# Side-chain replacements in a minibinder for Ferredoxin-1

The target is bacterial Ferredoxin-1: MPLNKLTLMPDRVEILLPDGSCLTDIEYERPEQLIPFGCRSGACGACVIEVLDGSASLGEADPDERDFLEDLGRADGNHRLACQCRLLGAATVRVAQQ

The starting binder is: NHHENVSPEAREIMRKSFELMREILPMFERRGQSVEFKKIVVRNNIKRLIRRYSKIGDKEAVRVLRELLEEVKGMSSAEELKRFVERHVRELQ

Predicted structure:
Amino acid sequence: MPLNKLTLMPDRVEILLPDGSCLTDIEYERPEQLIPFGCRSGACGACVIEVLDGSASLGEADPDERDFLEDLGRADGNHRLACQCRLLGAATVRVAQQ
Amino acid sequence: NHHENVSPEAREIMRKSFELMREILPMFERRGQSVEFKKIVVRNNIKRLIRRYSKIGDKEAVRVLRELLEEVKGMSSAEELKRFVERHVRELQ
Repeated sequence: MPLNKLTLMPDRVEILLPDGSCLTDIEYERPEQLIPFGCRSGACGACVIEVLDGSASLGEADPDERDFLEDLGRADGNHRLACQCRLLGAATVRVAQQ
Repeated sequence: NHHENVSPEAREIMRKSFELMREILPMFERRGQSVEFKKIVVRNNIKRLIRRYSKIGDKEAVRVLRELLEEVKGMSSAEELKRFVERHVRELQ
């Protein structure tokens, strides 16, 4: 089973997850709270990340996610709800400033 | 009560969504999030339900949810949002 690398900026934390893993799985890999998850169902907006590289590697946002990000002022196409992402290749992200 | 004409299945799903909102609003209060942010979250959850029941063709659920969406639009405080969410958890039982 292939592993994919998720890099979290600015500290360059690198995490390897099996292909197709939800990004919530980083909570099992590291004890620190690298991404501030909340509901983990796409409903709350706590986990917004900016995608710095590899957006195609994070799976597609559905219309509900896109609409929510637009309402949050993140419509420019480089933001995701981390709890709704699957890691399908290498990607680099950082937690969005709230 | 507007919810009485909504099917039991739709009421259950709506109730679970409002229960989630009841749980997440205190989290955002502790994190110092604005009332506007919290309104966006509540509106988002209602809008997701509207999209769901529009696809199914459940006109009564959509009508009720649109009324709730308008109600939230007029709110200006965290206390109003909390009361709104708690009321609808009770009414959707």

Every structure and outcome here comes from computational prediction, and none has been measured.

## Arg31Gln

Could Arg31Gln give the binder a tighter hold on the target? No, the predicted hold is looser than that of the starting design, which remains our reference. In binder helix 1, Arg31 grazes target Gln33, Pro36, Phe37 and Ala46. Glutamine finds no steady partner, and binder Met27 leaves target Gly38. Arginine's reach or charge may matter despite its light contact.

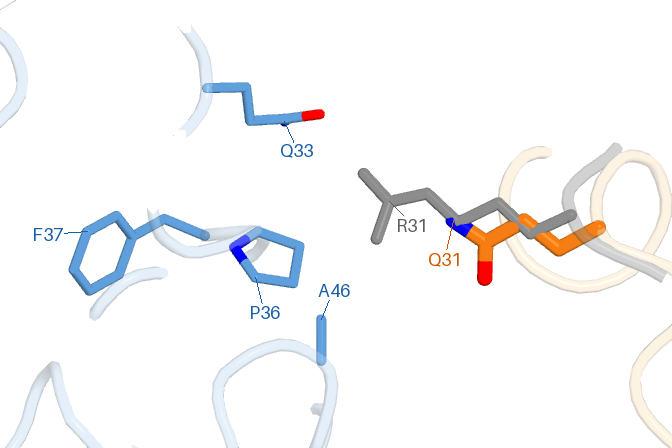
Arg31Gln, with the old side chain gray, the new one orange, and target Gln33, Pro36, Phe37 and Ala46 blue. Throughout, dashed lines are the polar contacts of just the one model drawn; the text goes by what most predictions agree on, which may be fewer bonds.

## Phe37Tyr and Lys47Arg

Would Phe37Tyr with Lys47Arg hurt the binder's grip? Yes, it would greatly weaken predicted binding, so neither is kept. In binder helix 2, tyrosine rests against target Leu72 as phenylalanine does. Lys47, however, forms salt bridges with target Asp67 and Asp71, and arginine retains only the latter. The missing bridge or tyrosine's added hydroxyl could be responsible.

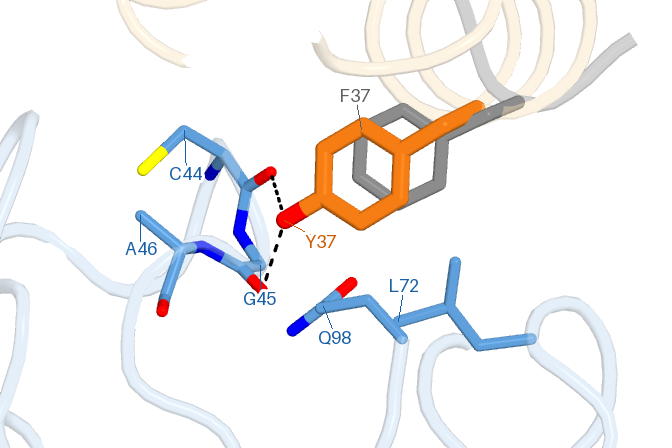
Phe37Tyr beside target Cys44, Gly45, Ala46 and Leu72.

## Phe37Leu and Asn45Leu

Does combining Phe37Leu and Asn45Leu leave binding intact? Yes, predicted binding is essentially untouched, and the reference stands. The binder's smaller Leu37 only brushes target Leu72, while Leu45 trades a hydrogen bond to the backbone of target Ala43 for packing against that residue. Contacts along binder helix 1 also shift, so gains and losses may cancel.

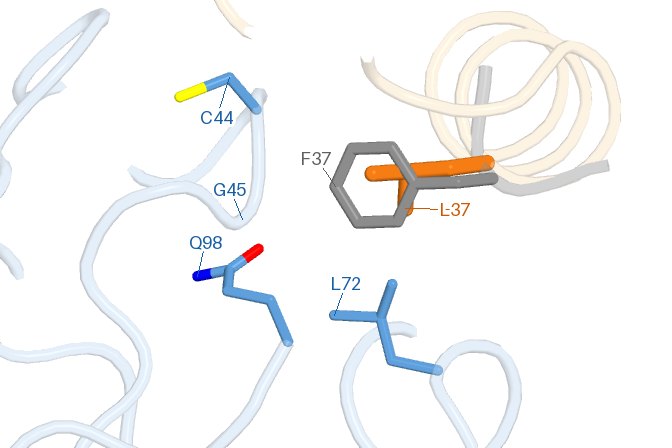
Phe37Leu near target Cys44, Gly45, Leu72 and Gln98.

## Arg48Tyr and Arg51Tyr

If we swap in Arg48Tyr and Arg51Tyr, does the binder hold on any differently? Yes, it loses much of its predicted hold, and both are dropped. In the reference's helix 2, Arg48 hydrogen-bonds to the backbone of target Gly42, and Arg51 pairs with target Asp64 and Asp67. This candidate cannot be placed reliably on the target, but removing positive charges beside an acidic patch is a plausible cause.

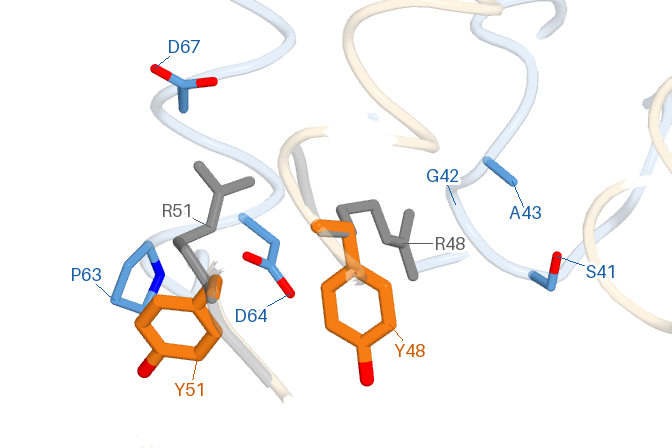
Arg48Tyr and Arg51Tyr laid onto the reference pose, with target Gly42, Asp64 and Asp67.

## Arg31Met

Could Arg31Met tighten the binder's hold? No, the modelled hold is looser, so arginine stays. Methionine gives up arginine's light contacts and merely skims target Gln98, while binder Met27 again leaves target Gly38. Polar and hydrophobic substitutes both fall short, suggesting that arginine's long, charged side chain is useful here.

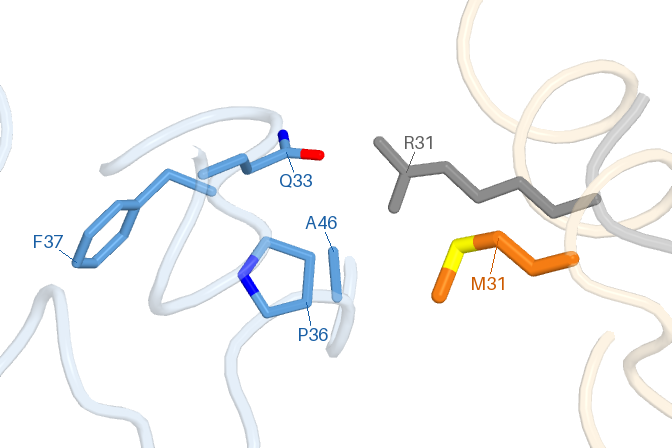
Arg31Met with target Gln33, Pro36, Phe37 and Ala46.

## Ile24Met and Arg51Tyr

Would Ile24Met with Arg51Tyr hurt the grip? Yes, computed binding weakens sharply, and the reference is unchanged. In binder helix 1, Met24 keeps isoleucine's contact with target Cys44 and adds Gly38. Tyr51 loses the salt bridges to target Asp64 and Asp67, and binder Val41 parts from target Phe68. Both candidates carrying Arg51Tyr fare badly, which implicates it without isolating it.

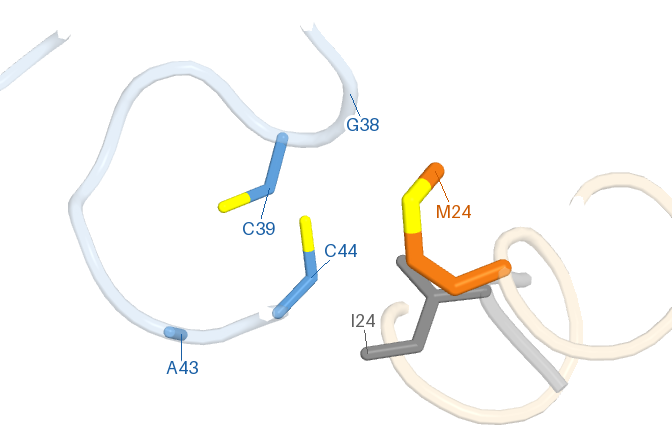
Ile24Met beside target Gly38, Cys39, Ala43 and Cys44.

## Asn44His

Does Asn44His leave binding intact? Yes, and it improves predicted binding, making this candidate the new reference. In binder helix 2, Asn44 lies against target Phe68. Histidine keeps that contact, adds target Ala43 and Asp64, and hydrogen-bonds to the Gly42 backbone in place of binder Arg48. Binder Leu20, Ile24 and Arg48 also settle against target Ala43. A ring that can both pack and hydrogen-bond seems to suit this spot between the target's loop and helix.

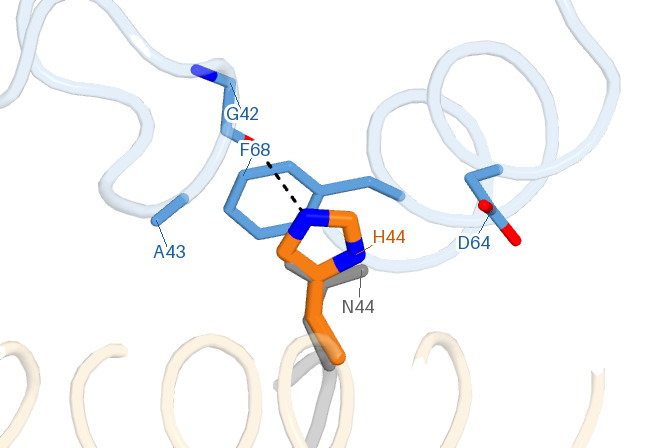
Asn44His among target Gly42, Ala43, Asp64 and Phe68.

## Leu20Phe and Gln33Thr

If we swap in Leu20Phe and Gln33Thr, does the hold change? Yes, it is predicted to loosen, so neither carries forward. In binder helix 1, Phe20 adds target Cys39 to leucine's contact with Ala43, but binder Ile24 and Asn45 stop packing against that alanine. In a binder loop, Thr33 loses a faint contact with target Gln98. This candidate alone cannot separate their effects.

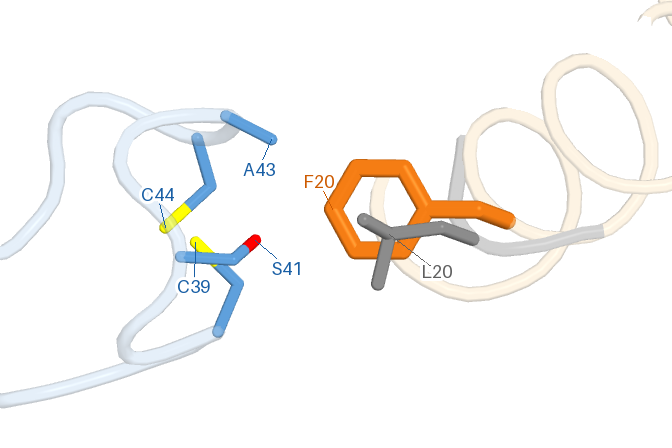
Leu20Phe near target Cys39, Ser41, Ala43 and Cys44.

## Glu91Ala

Could Glu91Ala give a tighter hold? No, the predicted hold stays similar, and we keep the reference. Position 91, in binder helix 4, makes no lasting target contact with either side chain, which probably explains why its charge is dispensable.

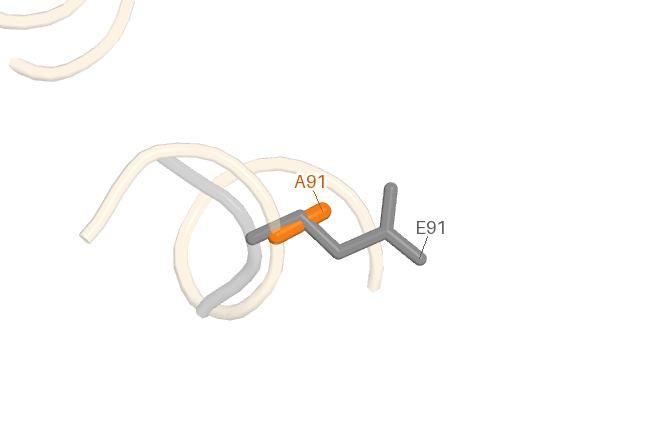
Glu91Ala, with no target residue close enough to draw.

## Gln33Leu

Would Gln33Leu hurt the binder's grip? No, binding is expected to hold steady, and the replacement is not adopted. Either side chain at this binder loop position only grazes target Gln98, so leucine probably has little surface to bury. Binder Phe28 loses contact with target Ala46 at no apparent cost.

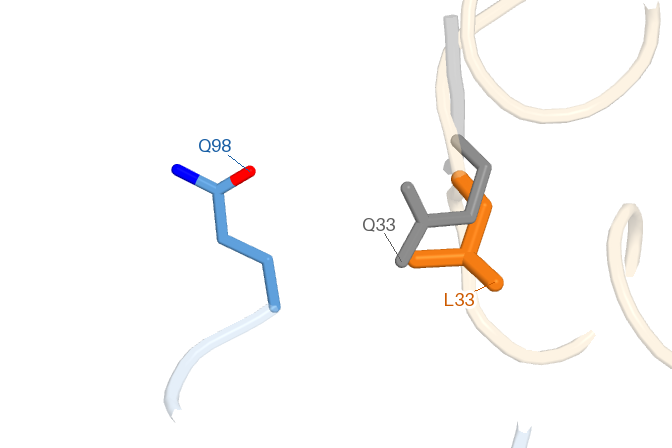
Gln33Leu beside target Gln98.

## Leu20Phe

Does Leu20Phe alone leave binding intact? No, it impairs predicted binding, so leucine stays. The ring again reaches target Cys39 and Ala43, and binder Arg48 regains its bond to target Gly42, yet binder Ile24 again loses target Ala43. The bulkier side chain may disturb its neighbor's fit by more than the added contacts repay.

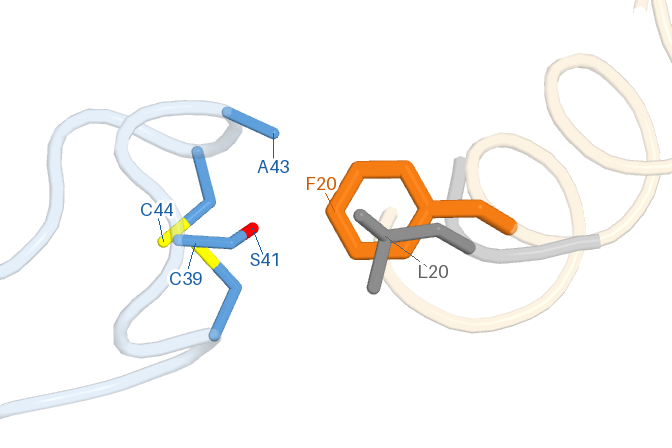
Leu20Phe with target Cys39, Ser41, Ala43 and Cys44.

## Phe28Leu and Glu91Ala

If we swap in Phe28Leu and Glu91Ala, does the binder hold on differently? Yes, it is predicted to hold far better, and both replacements enter the reference. In binder helix 1, Phe28 lies against target Cys44 and Ala46, whereas leucine only brushes Cys44. The gains appear nearby: binder Arg31 now hydrogen-bonds to the backbone of target Pro36 and Phe37, and the binder's own Phe37 meets target Gly45.

Because Glu91Ala alone changes little, Phe28Leu is the likely cause. Its smaller side chain may give its neighbors room to reach the target loop.

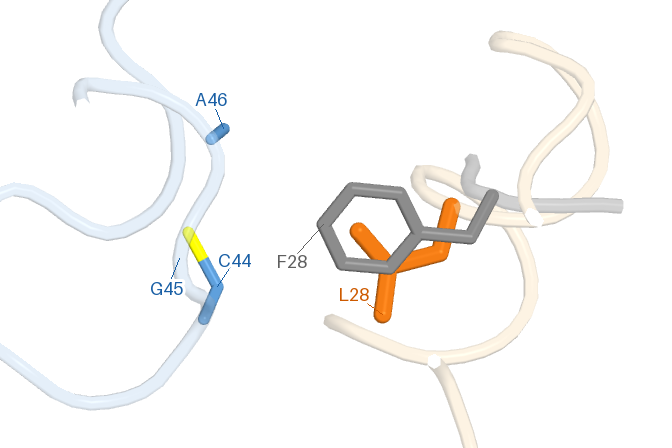
Phe28Leu beside target Cys44, Gly45 and Ala46.

## Leu28Lys and Arg48Asn

Could Leu28Lys with Arg48Asn tighten the hold? No, the computed hold is much looser, and both are discarded. Binder Lys28 packs against target Cys44 and bonds to its backbone, but binder Arg31 loses its bond to target Pro36. The shorter Asn48 keeps target Asp64 while giving up arginine's Ser41 backbone bond and Ala43 contact. Burying lysine's charge, shortening position 48, or both could explain the loss.

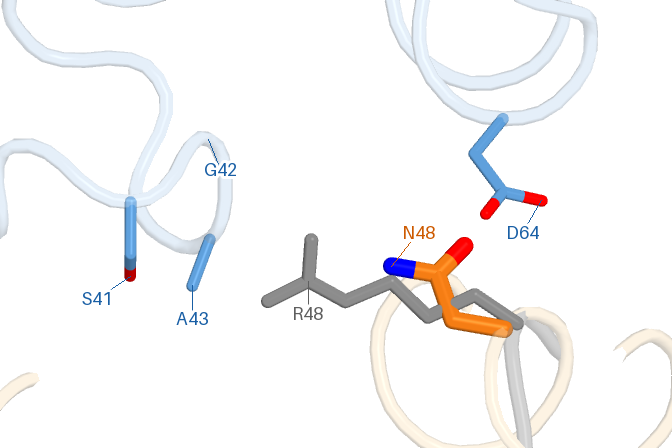
Arg48Asn near target Ser41, Gly42, Ala43 and Asp64.

## Glu9Lys and Ala78Ser

Would Glu9Lys with Ala78Ser hurt the grip? No, predicted binding holds steady, and the reference stays. These positions, in binder helices 1 and 4, have no steady target partner before or after, which may be why even a charge reversal passes unnoticed.

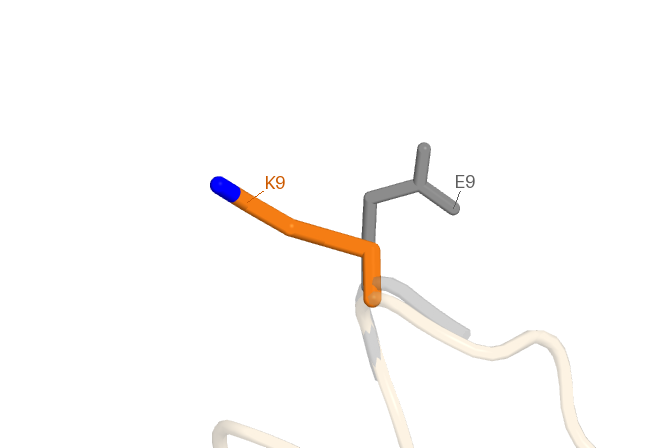
Glu9Lys, with no target residue near enough to show.

## Ala78Ser

Does Ala78Ser alone leave binding intact? Yes, modelled binding is essentially untouched, and alanine is retained. Neither side chain engages the target. This also suggests that the previous pair hides no opposing effects.

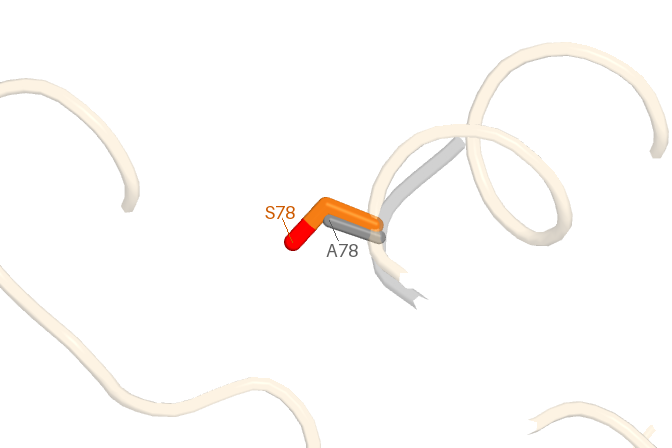
Ala78Ser, with no target residue within drawing range.

## Phe37Leu and Arg48Leu

If we swap in Phe37Leu and Arg48Leu, does the hold change? Yes, the predicted hold weakens, so neither is kept. Binder Leu37 retains target Leu72 but loses Gly45. Binder Leu48 still touches target Asp64 but lacks the Ser41 bond and Ala43 contact, and binder His44 loses target Ala43 and Asp64. Phe37Leu is tolerated alongside Asn45Leu in the starting design, so suspicion leans toward Arg48Leu, though neither is tested alone.

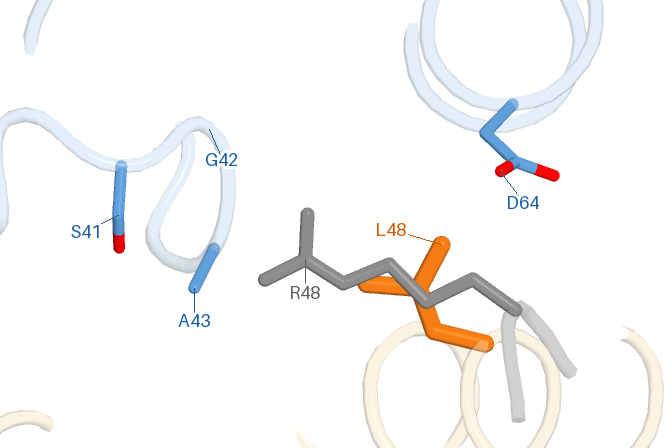
Arg48Leu beside target Ser41, Gly42, Ala43 and Asp64.

## The resulting design

The best design overall carries Phe28Leu, Asn44His and Glu91Ala. It has a confidently modelled interface and is predicted to bind far better than the starting design.

Its sequence is: NHHENVSPEAREIMRKSFELMREILPMLERRGQSVEFKKIVVRHNIKRLIRRYSKIGDKEAVRVLRELLEEVKGMSSAEELKRFVERHVRALQ

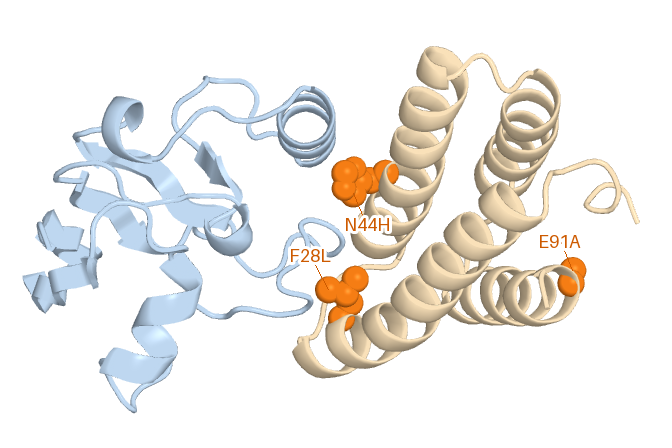
The whole complex, with the target pale blue, the binder pale orange, and Leu28, His44 and Ala91 as orange spheres.

## What this target wants from a binder

Along the target loop from Pro36 to Ala46, the predictions favor side chains that hydrogen-bond to its backbone: binder Arg31, His44, Asn45 and Arg48. Single replacements support arginine at 31 and histidine at 44 most directly. Binder Leu20, Ile24 and Met27 supply hydrophobic packing, and leucine is favored over phenylalanine at 20 and, apparently, 28.

On the target's helical surface, the favored design covers Phe68 and Leu72 with hydrophobic binder residues Phe37, Ile40 and Val41. It meets the acidic patch with positive charges, pairing binder Lys47 with target Asp67 and Asp71, and binder Arg51 with target Asp64.

The predictions discourage replacing binder Arg31 or crowding the target loop from helix 1. They also argue against uncharged residues at binder positions 48 and 51, although that evidence comes only from paired replacements. The changes tried at binder positions 9, 33, 78 and 91 appear to offer little by themselves.